Design review of a minibinder against a bacterial Mrr domain protein

The binder covers a helical surface of a bacterial restriction endonuclease type IV Mrr domain-containing protein. One stretch of that surface presents a phenylalanine beside serines and charged side chains, and the other presents a glutamate followed by proline, isoleucine, leucine and tyrosine.

Target sequence: MLNENKSEISLRIRRTDSAGLLTEWAKLQTTEMSNHNKGLILELMICRAFELEGATVKYPYDVKVQNMNSEQIDGAVYFDHIACLIECKNEADPINFEPISKLRSQLQRRPSGTIGAIFTTSGFTEPAIILAQYTSPQTILLWERKEIEQCLNQKSFKSGLLKKYNYCIEMGLSNYSLIEA

The starting minibinder lays two helices against it: DDFEEKELEYLLDVLQEQRQKAKERARRATGEEKAKARKLVRQFEKVIEEIEEKLEEKRRARRQ

All structures and effects on binding come from a prediction model, so they are presumably sensible estimates, but none is a measurement. Residues numbered up to 64 belong to the binder, and those from 96 upward to the target. Each round modifies the working design, meaning the best one so far.

1. The replacements are p.Leu15Ile and p.Gln43Phe. Leu15, on the first helix, rests on target Tyr134, while Gln43, on the second, hydrogen-bonds to Glu126 and touches Ile130. The pair comes out behind in the prediction and is dropped. The model cannot place this variant reliably, so its contacts are unknown. Phenylalanine cannot supply glutamine's hydrogen bond, but either change could be responsible.

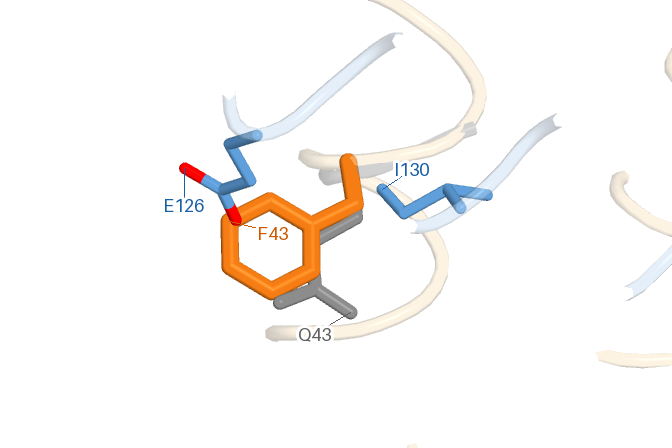
The p.Gln43Phe variant is laid onto the earlier pose, with the old side chain gray, the new one orange, and target Glu126 and Ile130 blue. The close-ups each come from a single predicted structure, whose polar contacts are dashed; some don't hold up in repeat predictions, and the text doesn't count them.

2. The replacement p.Leu11Met alters a first-helix residue lying against target Ser101, Arg104 and Leu131. Predicted binding is about the same, and leucine stays. Methionine touches only Leu131, which binder Leu15 now also reaches, suggesting that leucine's contacts with the two polar residues contribute little.

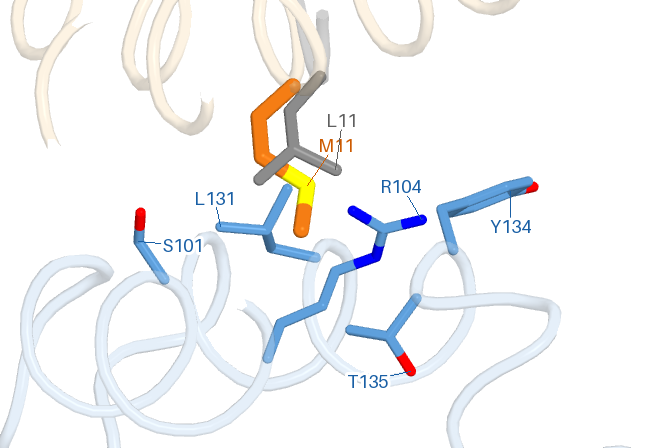
The p.Leu11Met site is shown with target Ser101, Arg104, Leu131 and Tyr134.

3. With p.Glu7Asn, the change falls on a first-helix glutamate that forms a salt bridge with target Arg104 and leans on Ser105. It is expected to enhance affinity greatly and enters the working design. Asn7 hydrogen-bonds to Arg104 and to both the side chain and backbone of Ser101, while still touching Ser105. Binder Glu4 also bonds to Ser101 and Lys46 reaches Pro127, though Leu8 leaves Phe97. A short amide that both donates and accepts hydrogen bonds probably fits this polar patch better than a long acid.

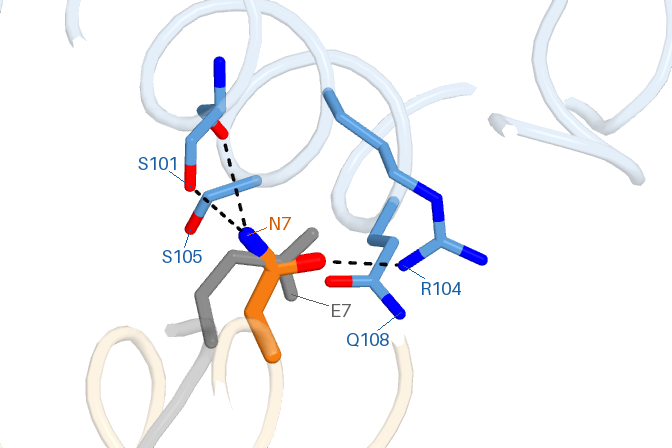
Target Ser101, Arg104, Ser105 and Gln108 surround p.Glu7Asn.

4. On the second helix, p.Lys34Arg replaces a lysine with no lasting target contact. The prediction is essentially unchanged, so lysine remains. Arginine finds no partner either, consistent with a swap that conserves charge outside the interface.

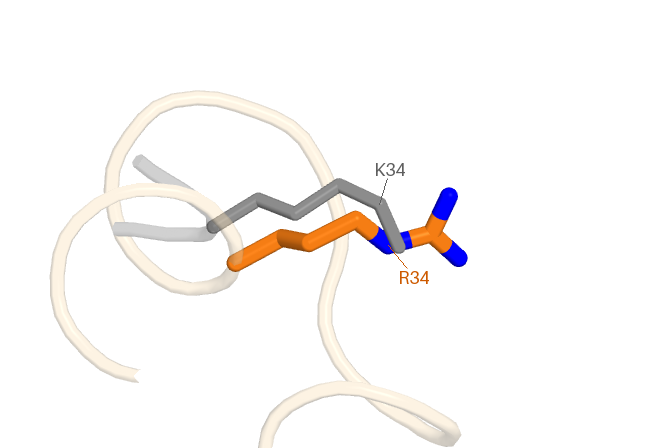
The p.Lys34Arg site has no target residue near enough to draw.

5. The replacement p.Leu11Ala trims the side chain that meets target Ser101, Arg104 and Leu131. By the model, the variant is about as likely to bind, and it is not adopted. Alanine keeps only the Leu131 contact. Binder Glu4 and Asn7 lose their bonds to Ser101, Glu4 approaches the like-charged Glu98, and Asn7 gains a bond to Gln108. Hydrophobic bulk at position 11 appears dispensable.

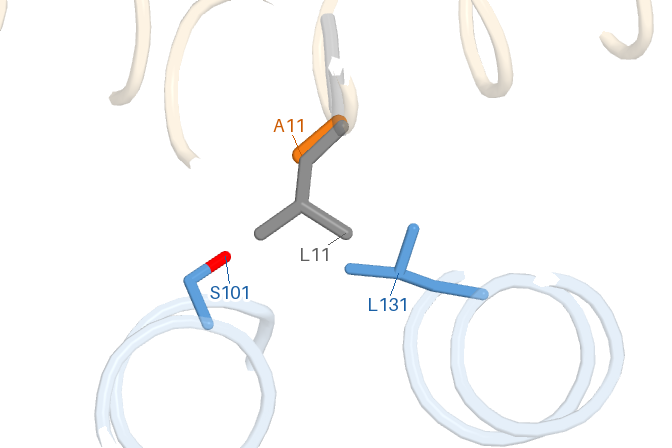
Target Ser101 and Leu131 flank p.Leu11Ala, with the old binder laid onto the new pose.

6. This round combines p.Leu15Ile, p.Gln43Asn and p.Glu50Ile. Leu15 touches target Tyr134, Gln43 bonds to Glu126 and meets Ile130, and second-helix Glu50 lies across Phe97 and Pro127. The variant comes out far behind in the prediction and is discarded. Ile15 and Asn43 keep the old partners, but Ile50 reaches only Phe97, and binder Ile51 loses its contact with that ring. Disturbed packing there may contribute, though no single replacement can be blamed.

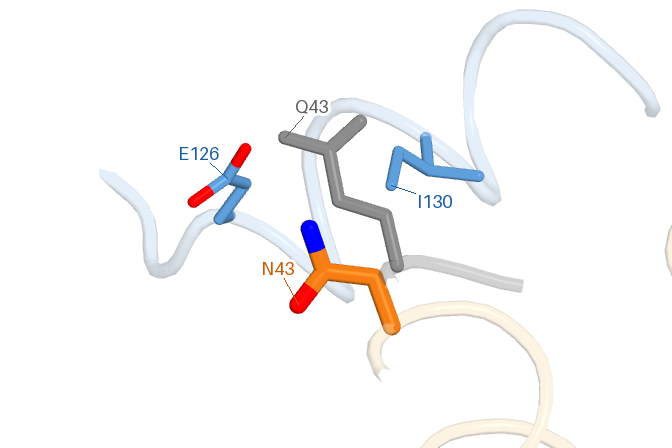
The p.Gln43Asn replacement appears beside target Glu126 and Ile130.

7. The first helix receives p.Asn7Arg and p.Tyr10Leu. Asn7 bonds to target Ser101 and Arg104, and Tyr10 lies against Arg104. The model makes this variant far less likely to bind, and both are rejected. No dependable bound arrangement emerges. An arginine near Arg104 could cause repulsion while sacrificing the amide's bonds, and losing the tyrosine ring may also matter.

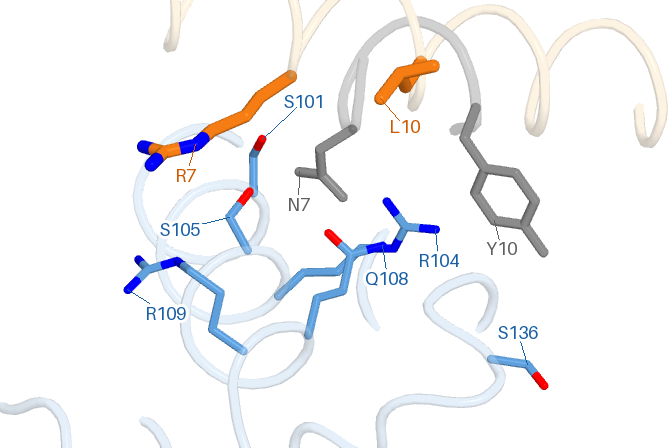
Both p.Asn7Arg and p.Tyr10Leu are shown with target Ser101, Arg104, Ser105, Gln108 and Arg109.

8. The replacements p.Gln18His and p.Val47Ala affect a first-helix contact with target Tyr134 and a second-helix contact with Pro127, respectively. Together they come out ahead in the prediction and are carried forward. His18 touches Ile130 as well as Tyr134, and Ala47 stays on Pro127. Binder Asp1 gains a salt bridge to Arg109, Asn7 trades its Ser101 bonds for one to Ser105, and Glu4 releases Ser101. The ring may cover more surface, or alanine may let the helix settle closer, but the effects are not separated.

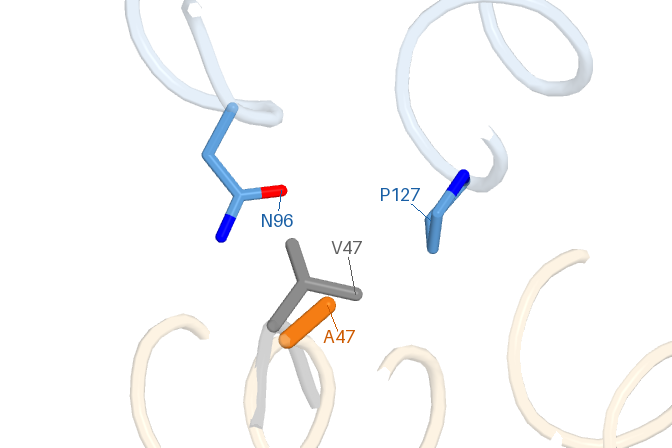
Target Asn96 and Pro127 adjoin p.Val47Ala, with the old binder laid onto the new pose.

9. This round brings p.Leu11Asp, p.Leu12Ile and p.Glu50Ala. Leu11 now touches target Ser101 and Leu131, Leu12 has no consistent partner, and Glu50 bonds to Asn96. The combination is expected to enhance affinity and becomes the working design. Asp11 keeps leucine's contacts and adds a hydrogen bond to Ser101 and a salt bridge to Arg104. Ile12 remains unengaged, and Ala50 meets Phe97. The binder shifts, giving up the contacts of Asp1 and Phe3 while gaining hydrogen bonds from the Asn7 backbone to Arg104, Tyr10 to Gln108, and Gln43 to Glu126. Charge pairing at position 11 plausibly helps, although this round cannot apportion credit.

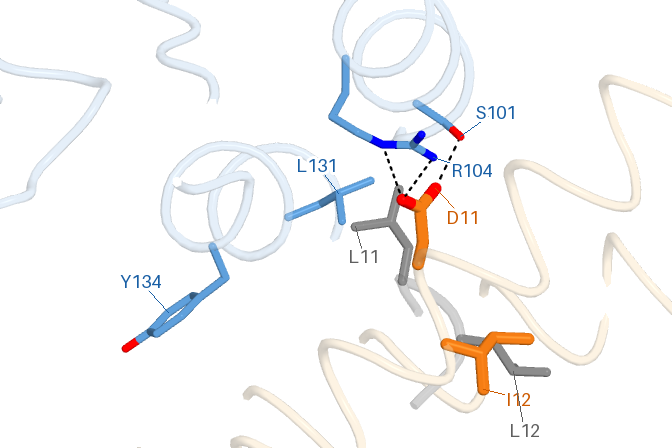
Both p.Leu11Asp and p.Leu12Ile appear with target Ser101, Arg104, Leu131 and Tyr134.

10. On the second helix, p.Phe44Ile replaces a ring resting on target Ile130 and Tyr134. The result is more likely to bind, by the model, and is kept. Ile44 touches only Tyr134, and binder Leu15 regains contact with that tyrosine. The smaller side chain probably leaves room for both helices to close around it.

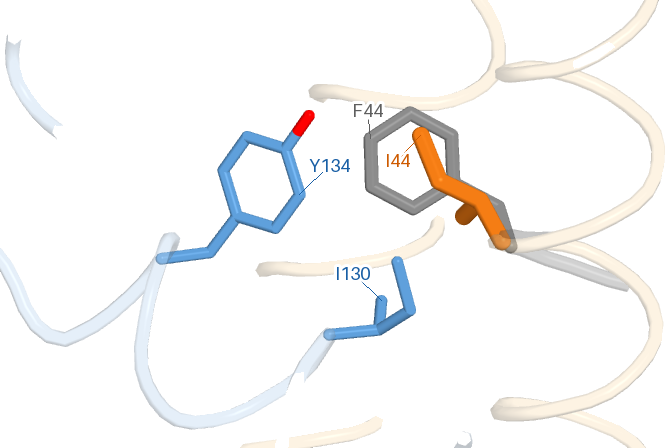
Target Ile130 and Tyr134 are drawn beside p.Phe44Ile.

11. The replacement p.Ala50Leu enlarges a residue that now sits against target Pro127. It is expected to reduce affinity, so alanine stays. Leucine meets the same proline and gains no partner. Crowding is possible, but the contacts do not explain the loss.

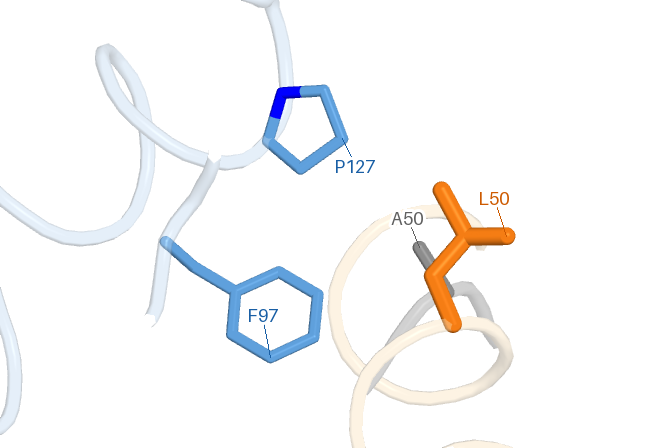
The p.Ala50Leu site is shown with target Phe97 and Pro127.

12. The second helix receives p.Ile44Phe and p.Lys58Arg, where Ile44 touches target Tyr134 and Lys58 forms a salt bridge with Glu98. This pair falls behind in the prediction and is set aside. Phe44 recovers Ile130, but binder Leu15 loses Tyr134, and Arg58 does not maintain the bridge. Round 10 suggests that phenylalanine carries a cost, while arginine's share is uncertain.

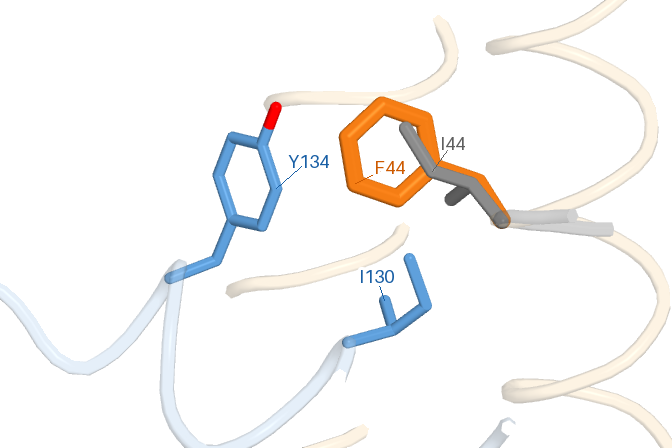
The p.Ile44Phe replacement appears next to target Ile130 and Tyr134.

13. Near the end of the second helix, p.Arg59Lys changes a residue without a regular target partner. Expected affinity holds about level, and arginine is retained. Lysine likewise stays clear of the target, which probably accounts for the indifference.

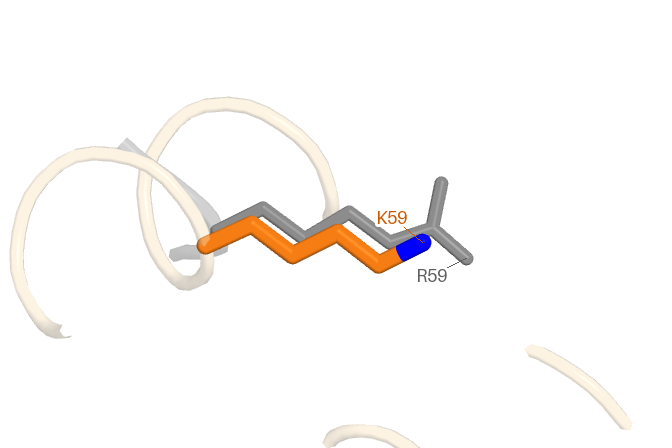
No target residue is close enough to appear with p.Arg59Lys.

14. The replacements p.Val14Asn and p.Arg28Asn both lie on the first helix, where Val14 touches target Tyr134 and Arg28 makes no persistent contact. The prediction scarcely distinguishes the variant from the working design, which stands. Asn14 hydrogen-bonds to the Tyr134 backbone, and Asn28 has no partner. The new bond may roughly repay the lost packing.

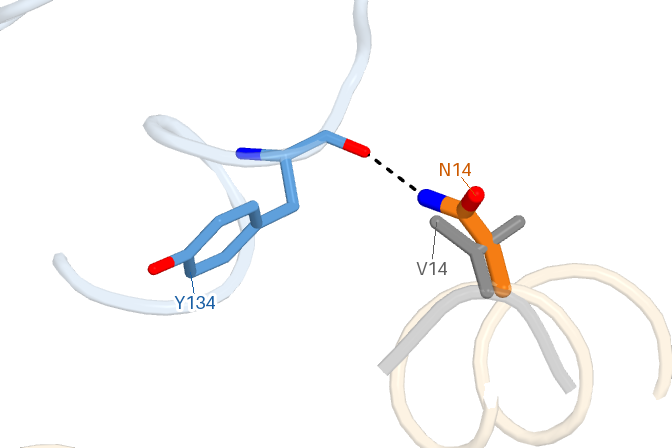
Target Tyr134 is drawn with p.Val14Asn.

15. This round joins p.Asp11Glu, p.Leu15Phe and p.Ile51Phe. Asp11 engages target Ser101, Arg104 and Leu131, Leu15 touches Leu131 and Tyr134, and second-helix Ile51 rests on Phe97. By the model, the variant is much less likely to bind, and it is dropped. Glu11 keeps Ser101 and Leu131 but lacks the salt bridge, Phe15 trades Tyr134 for Pro127 and Ile130, and Phe51 stays on Phe97. The binder moves, losing the Asn7 backbone, Tyr10 and Gln43 bonds gained in round 9. The added bulk may push the helices out of register.

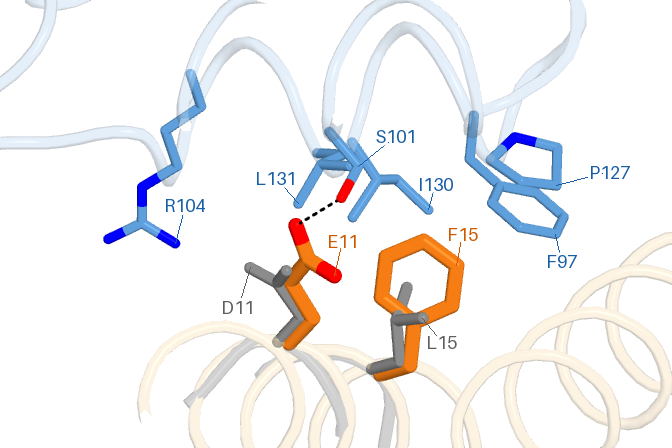
Both p.Leu15Phe and p.Asp11Glu appear among target Ser101, Arg104, Pro127, Ile130 and Leu131, with the old binder laid onto the new pose.

16. The replacement p.Asp11Ser removes the acid that pairs with target Arg104, bonds to Ser101 and touches Leu131. It comes out behind in the prediction, so aspartate remains. Serine preserves the Ser101 and Leu131 contacts, but the salt bridge goes, along with the Asn7 backbone bond to Arg104 and the Tyr10 bond to Gln108. This suggests that aspartate's charge helps hold the surrounding polar network together.

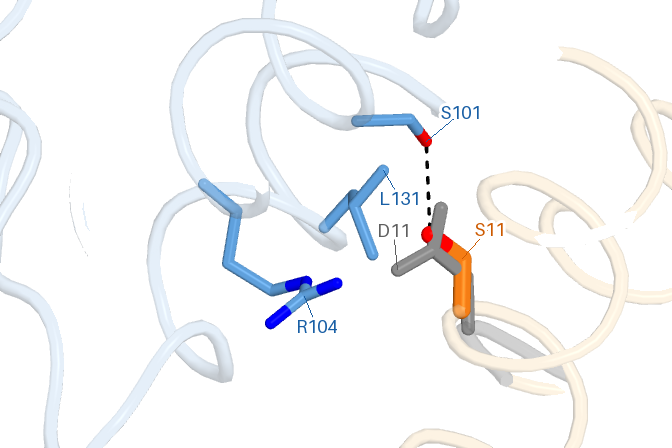
Target Ser101, Arg104 and Leu131 surround p.Asp11Ser.

17. Here p.Val14Asn accompanies p.Glu45Thr. Val14 lies against target Tyr134, while second-helix Glu45 has no stable contact. Predicted affinity is much the same, and neither is adopted. Asn14 again bonds to the Tyr134 backbone and Thr45 stays free, supporting the idea that position 14 accepts either kind of contact.

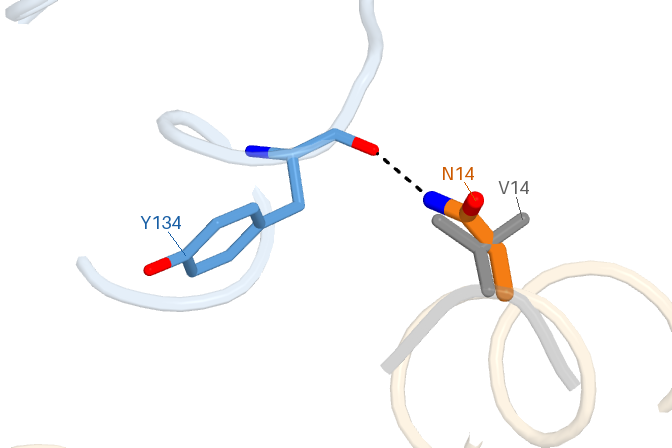
The p.Val14Asn site is shown beside target Tyr134.

18. The replacement p.Ile51Phe is made alone, at the isoleucine resting on target Phe97. It is expected to reduce affinity sharply, and isoleucine stays. Phe51 keeps Phe97 and extends to Leu131, while binder Leu15 loses its contact with Leu131. The ring appears to intrude on the first helix's packing, which could also explain much of the loss in round 15.

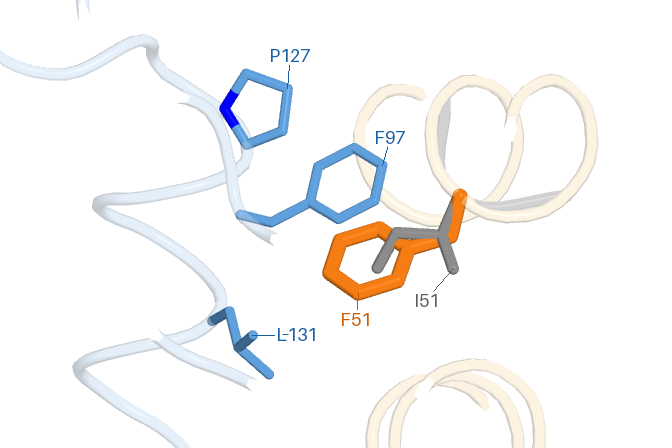
Target Phe97, Pro127 and Leu131 are drawn around p.Ile51Phe.

The best design overall is the one from round 10, carrying p.Glu7Asn, p.Leu11Asp, p.Leu12Ile, p.Gln18His, p.Phe44Ile, p.Val47Ala and p.Glu50Ala. It comes out far ahead of the start in the prediction, and its interface is modelled with confidence.

Final sequence: DDFEEKNLEYDIDVLQEHRQKAKERARRATGEEKAKARKLVRQIEKAIEAIEEKLEEKRRARRQ

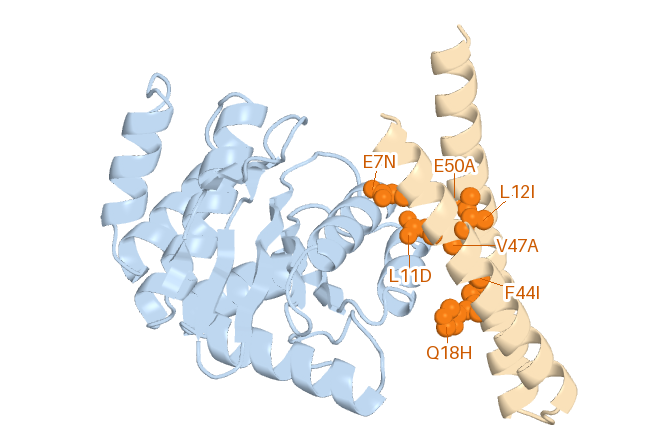
The whole final complex shows the target in pale blue and the binder in pale orange, with side chains that differ from the start as orange spheres.

At the polar patch formed by target Ser101, Arg104, Ser105 and Gln108, the predictions favor short polar side chains: asparagine at binder position 7 and aspartate at 11, with Tyr10 lying against Arg104 and bonding to Gln108. Single replacements support asparagine over glutamate at 7 and aspartate over serine at 11. Arginine at 7 combined with leucine at 10 is strongly disfavored. Elsewhere, binder Gln43 pairs with target Glu126 and Lys58 with Glu98, although neither is tested alone.

Over target Phe97, Pro127, Ile130, Leu131 and Tyr134, the predictions favor modest aliphatic side chains. Binder Leu8 and Ile51 cover Phe97 with help from Lys54, Ala47 and Ala50 sit on Pro127, and Leu15 spans Leu131 and Tyr134. Val14, His18 and Ile44 also meet that tyrosine, and asparagine is tolerated at 14. His18 and Ala47 are supported only as a pair, and the changes tried at 28, 34, 45 and 59 make little apparent difference. The main thing to avoid, by the model, is extra bulk on the contacting face of the second helix: phenylalanine at 44, leucine at 50 and, above all, phenylalanine at 51.